Fitting a helical minibinder to a methyl-accepting chemotaxis protein

A phenylalanine was the lone aromatic residue in a site otherwise built largely from helices rich in alanine, valine, isoleucine and leucine. The site belonged to a methyl-accepting chemotaxis protein from Burkholderiales, possibly represented here by a single domain. All structures and outcomes below were computed, with predicted complexes scored at their interface, and none was measured.

Target sequence: TMDDIGRSARSIADITSVIESIAFQTNILALNAAVEAARAGEQGRGFAVVAAEVRSLAQRSASAAKDIKELIQVSVDQVGDGNRLVQLAGERMNEIDRSIGQVADIIGEISAASAEQSTGIDQVGRAVTQMDQVTQQNAALVEQAAAAATSLDEQAGRLRSAVSVFRLA

Starting binder, 72 residues: MKKKKKSKKYVKRRIKKFEKQFQKDFKKNMKKLRKIVRKNPENRLLQMLIVKFAIDFRKKVIEIFERGIKAA

Predicted structure:
């Protein structure tokens, strides 16, 4: 049981490290976009807003991934409350999802102020379509995994007891 | 010479380039992520929730760039 929790925590820490890498690379890309937007002067103001919002999203996502990784490490060091670990990770993911929604809303307001069309989003759209196929496959895996969530919830309850030891001494 | 070419079309082209680079980087990291998931069958639900986060993050970043392209 302890060995299983340790291996699970390592796996999840590795996954969250990949998320940190994605967020870091996106942050750097957005910084470069912001520099280009600044050089475009007034023509680049909408681009600058986009770059800033992508950067903000990347920074918040990186922070949440780091928090999740730290919580996992602390919980593993204490004999376990796996239910609490899953709940905390889920809460951080929900915070990220809400932040993504807020950024999308802001961009939508900016888009409504412009009537420009054109263009070559076909190549981007094809790439998005390919990634949506992967998203559908992963969504199916999530549904299959939901059936396993109940048994993990019971095991996690035992981990919760260990984490609550902080009350006295 | 053409240093003042900051038209809406030029800005759109630069935004598309950044989005394309983002997708390339994301694809590389997703390959790493899938390898980790395949090697570690324990705790599958939590792994899939974290993978879903990555996919949702990509979706939103692309939405932001595409709305910026439309607005320019």

That phenylalanine, target F47, lay against V11, R14, I15 and F18 of the binder's first helix. A loop led to the second helix, which ran along target residues including I12, I19, V54 and L57. Each step made one or more substitutions in the running best, initially the starting binder.

The first step changed I to L at position 62, and computed binding went down sharply. Binder I62, in the second helix, had made no lasting contact with the target, and the variant could not be placed reliably. The contacts did not explain why moving a methyl branch cost so much.

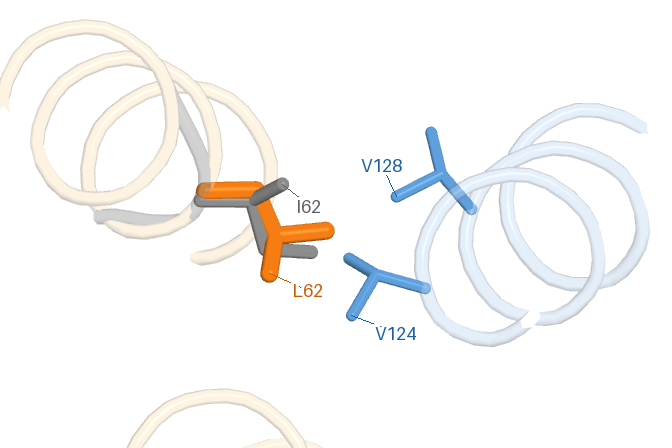
I to L at position 62 near target V124 and V128, with the old side chain gray, the new one orange and target residues blue. The close-ups each come from a single predicted structure, whose polar contacts are dashed; the text follows the consensus of the predictions, so the two can differ.

Step two combined N to Q at position 40, D to L at 56 and K to N at 70, and was far inferior by the score. Binder N40 had rested on target S11 from the loop, while the other two had no regular partners. A longer amide may have fitted the loop poorly, but the variant's placement was uncertain and no substitution was isolated.

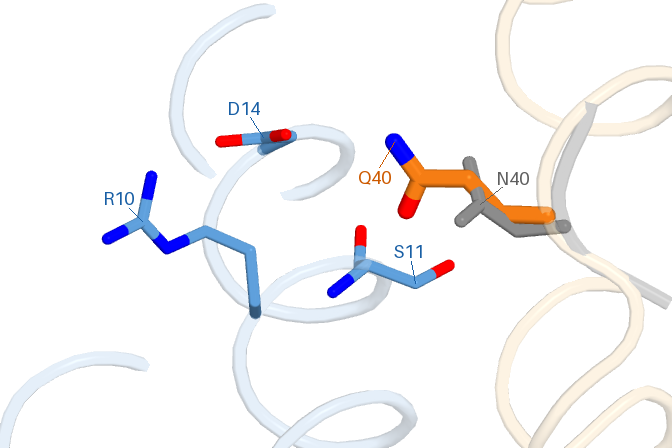
N to Q at position 40, with target R10, S11 and D14.

Predicted affinity was lower after step three, which made Q to M at position 47, R to N at 58 and I to V at 62. Binder Q47 had hydrogen-bonded to target S11 and lain against I15, whereas the other two had no persistent contacts. Methionine lacks the amide for that bond, a plausible cost, although three changes and an unreliable model left the cause open.

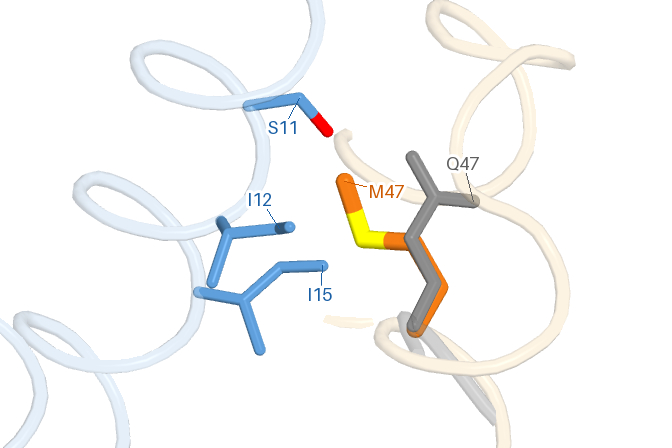
Q to M at position 47, with target S11, I12 and I15.

In step four, K to E at position 60 was predicted to be beneficial. Both side chains only grazed target L57 from the second helix, and the binder settled into a different position. Reversing a charge on this lysine-rich binder may have favored that arrangement, but no new local contact accounted for the gain. The variant became the running best.

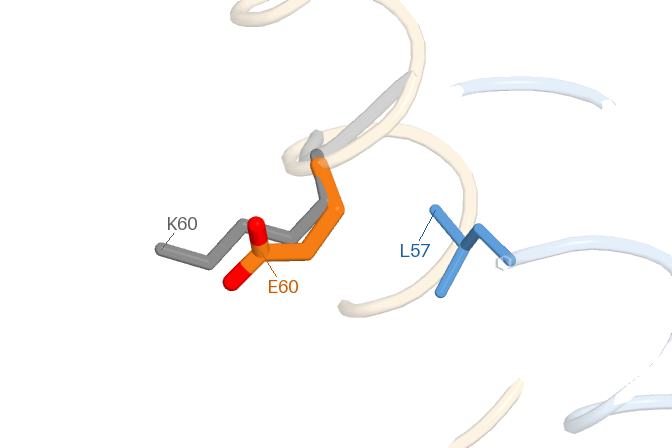
K to E at position 60, with target L57.

Step five, N to S at position 29, was predicted to destabilize the complex greatly. From the first helix, the asparagine had touched target V18 and I22 and hydrogen-bonded to Q25. Serine kept only I22, suggesting that it was too short to serve both the hydrophobic patch and the polar partner beside it.

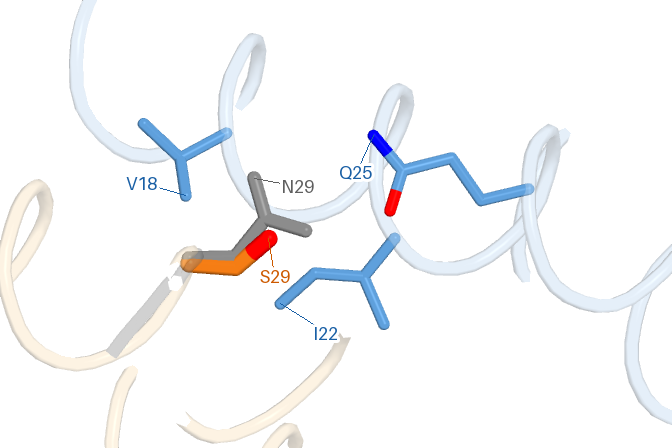
N to S at position 29, with target V18, I22 and Q25.

With R to V at position 34 in step six, computed binding went down. The arginine had reached from the first helix to target G108, and valine found no regular partner. As the binder moved, its Q47 gained target I12, but its R38 and R44 lost salt bridges to target D105 and D97. Those indirect losses may have mattered more than the local one.

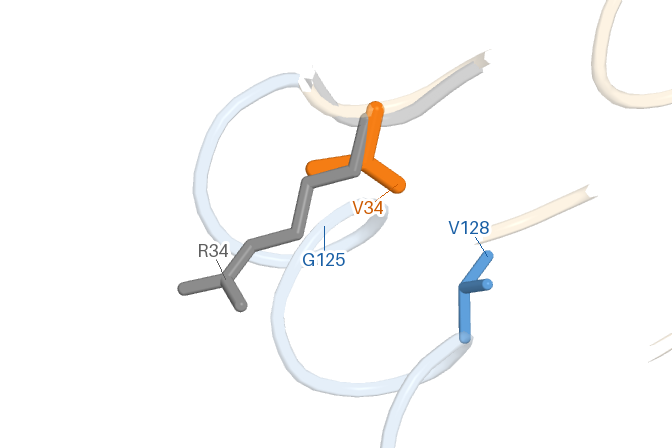
R to V at position 34, with target G125 and V128.

Step seven changed E to M at position 42 and gave much lower predicted affinity. This loop glutamate sat near target D4, so removing its charge might have relieved a repulsion. Yet the variant had no dependable placement. The glutamate had formed a salt bridge with target R7 in the starting complex, so its charge may have been useful despite the acidic neighbor.

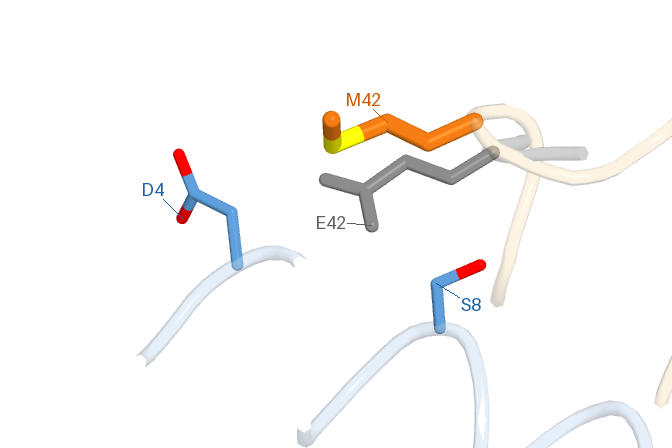
E to M at position 42, with target D4 and S8.

The substitution in step eight, L to F at position 46, was inferior by the score. Either residue met target I12 from early in the second helix, so the ring added no partner. The binder shifted, separating its K6 from target A40 and its R44 from target D97. The extra bulk probably displaced the helices instead of filling a gap.

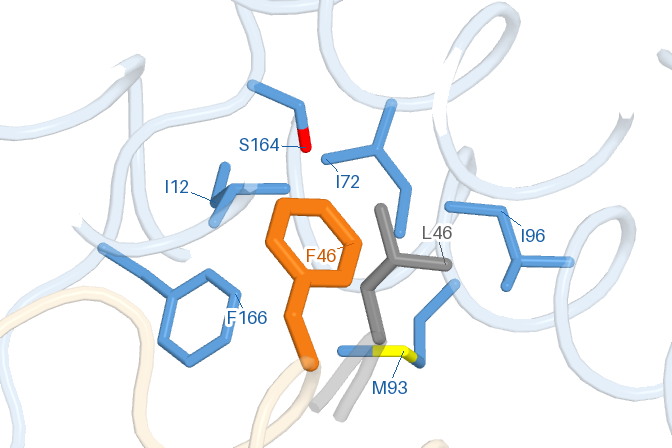
L to F at position 46, with target residues including I12, M93 and I96.

Step nine brought together F to I at position 18, K to E at 27 and R to F at 58, and was predicted to be strongly deleterious. Binder F18 had spanned target L29, N32, A33, E36 and F47. Binder K27 had merely brushed target S111, A112 and S114, as R58 had I121. Losing the ring was the likeliest cause, though it was not isolated and the new contacts could not be established.

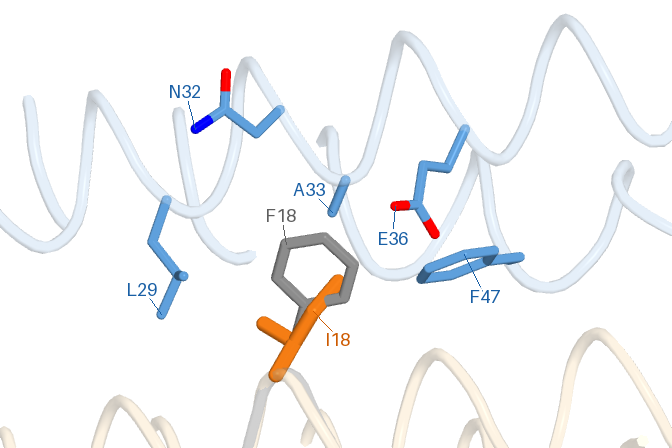
F to I at position 18, with target L29, N32, A33, E36 and F47.

In step ten, F to D at position 18 sent computed binding far down, again leaving the binder's placement unresolved. Aspartate would put a small, charged group against a mostly nonpolar patch and near target E36. Both replacements tried here were consistent with a need for a broad hydrophobic side chain.

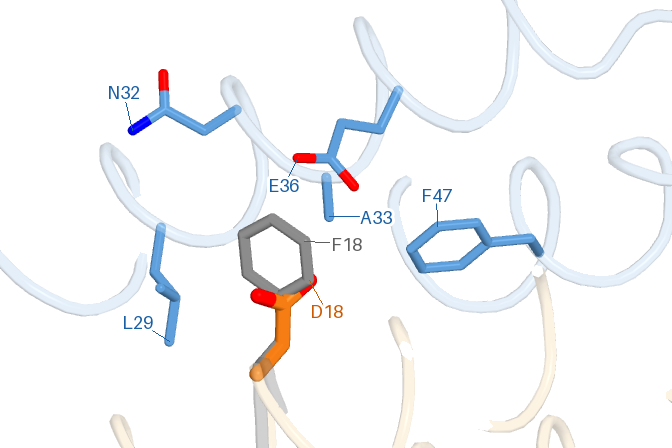
F to D at position 18, with target L29, N32, A33, E36 and F47.

Step eleven, R to F at position 44, was far inferior by the score. At the start of the second helix, the arginine had lain against target I100 and formed a salt bridge with D97. Phenylalanine, unable to pair with an acid, held no lasting contact. The binder also moved, so that its K6, M48 and K52 left target A40, I100 and V128, respectively, which probably compounded the loss.

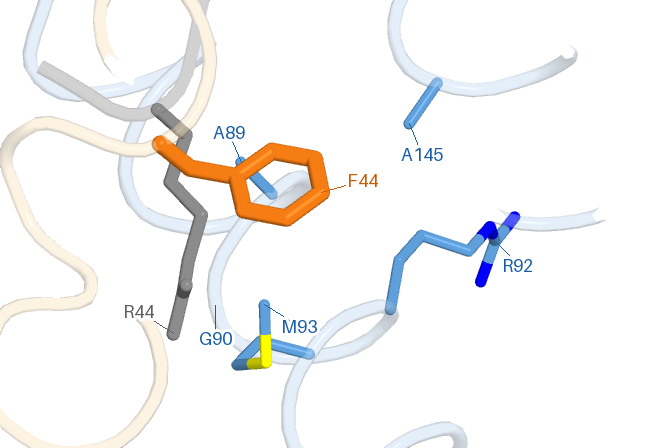
R to F at position 44, with target A89, G90, R92, M93 and A145.

Predicted affinity was much lower for step twelve, Q to Y at position 23. This first-helix glutamine had no regular target partner, and the tyrosine variant yielded no trustworthy arrangement. The contacts offered no explanation.

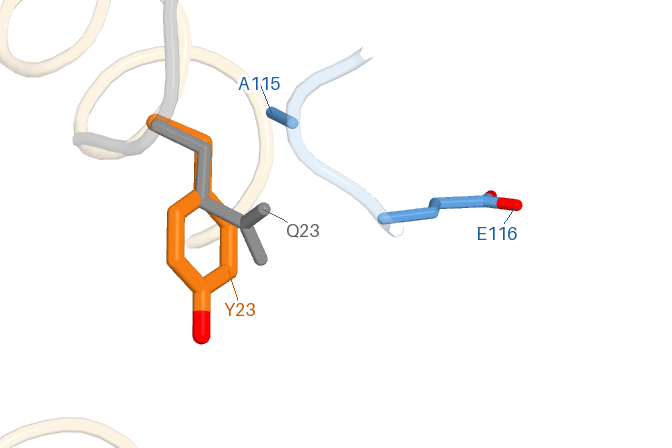
Q to Y at position 23, with target A115 and E116.

Step thirteen made F to S at position 22, I to M at 55 and I to A at 64, and was predicted to destabilize the complex severely. Binder F22 had covered target T26, I55 had met I107 and V124, and I64 had met V50, E53 and V54. Serine and alanine removed nonpolar surface from both helices, a likely penalty, but the model was uncertain and the three effects were inseparable.

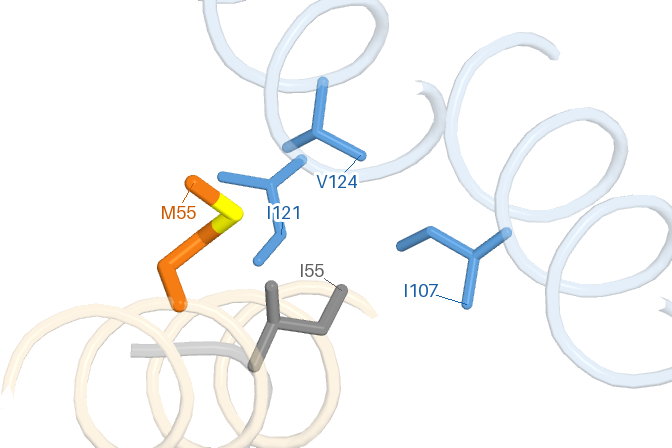
I to M at position 55, with target I107, I121 and V124.

In step fourteen, I to L at position 50 made computed binding go up. In the running best, this second-helix isoleucine touched target I15 and I19, and leucine kept both while also reaching I12. Branching farther from the backbone apparently suited this isoleucine-lined surface. The substitution was carried forward alongside E60.

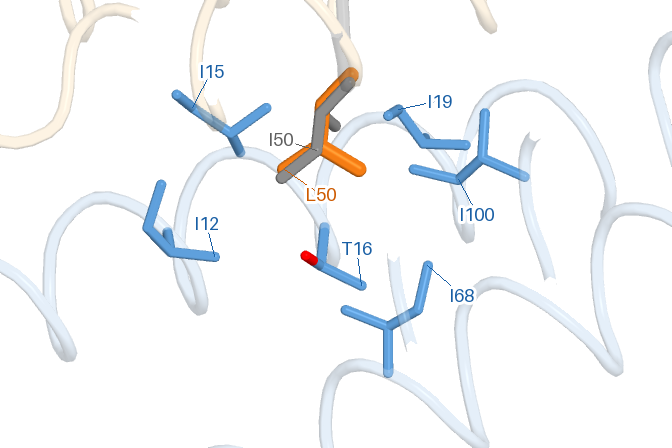
I to L at position 50, with target residues including I12, I15 and I19.

Step fifteen combined Y to W at position 10, N to G at 43 and F to M at 65, and was superior by the score. Binder Y10 had only skimmed target E36, whereas tryptophan lay against A40, G44 and F47, where small residues could leave room for a broad ring. Glycine in the loop loosened contact with target S8 and I12, and methionine gave up L29 and scarcely reached V50 and V54.

The binder also repositioned: its V11 gained target G46, its I15 gained V50, and its F18 exchanged N32 and E36 for A30. Closer nonpolar packing around target F47 may have driven the gain, but no single substitution could be credited. All three entered the running best.

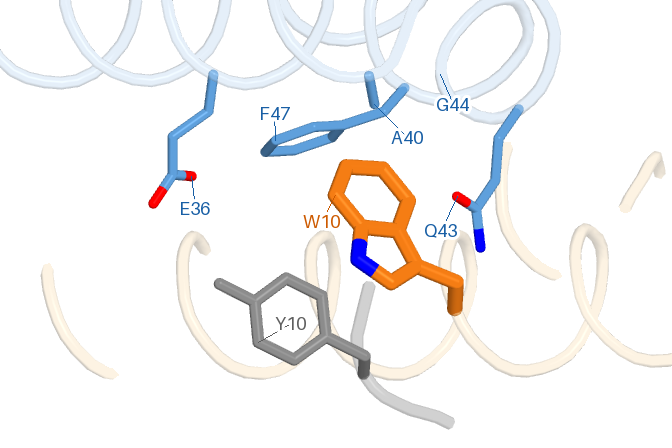
Y to W at position 10, with target E36, A40, Q43, G44 and F47.

Step sixteen, with D to S at position 25, R to M at 38 and K to S at 59, was predicted to be roughly neutral. Binder D25 had been at the fringe of target Q25 and L29, and serine formed a hydrogen bond to that Q25. Methionine lost the arginine's faint contact with target L141, while position 59 stayed unengaged. The binder shifted with no clear net benefit, and the running best was unchanged.

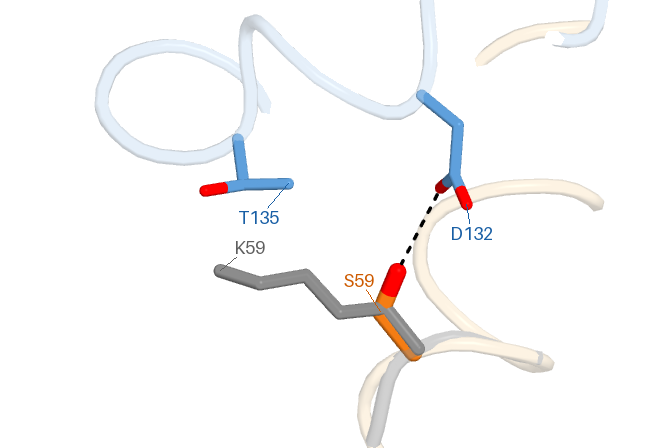
K to S at position 59, with target D132 and T135.

The best design overall was therefore that of step fifteen, carrying W10, G43, L50, E60 and M65. It was far superior to the start by the score, and its interface was predicted with confidence.

Final binder: MKKKKKSKKWVKRRIKKFEKQFQKDFKKNMKKLRKIVRKNPEGRLLQMLLVKFAIDFRKEVIEIMERGIKAA

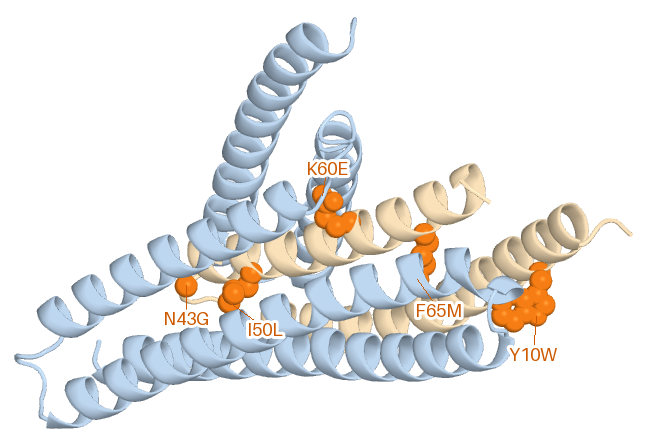
The final complex, with the target pale blue, the binder pale orange and side chains that differ from the start as orange spheres.

Taken together, the predictions favored a long hydrophobic face. At one end, binder F18 and W10, the latter tested only in combination, joined V11 and I15 around target F47. Farther along, leucines at binder positions 46 and 50 suited target I12 and its neighbors. Binder F22, F26, F53, F57 and I64 covered the surface that included target I19, I22, T26 and V54, although none was varied alone.

At the margins, the predictions favored polar side chains with sufficient reach: binder N29 for target Q25 and, less certainly, binder Q47 for target S11. They also favored glutamate at binder positions 42 and 60 and arginine at 34 and 44, even though R44 ended up against target L141 and Q144 instead of D97. They argued against an acid in place of F18, a shorter side chain at 29 and an aromatic ring at 44 or 46, and against assuming that positions without contacts, such as 23 and 62, were free to change.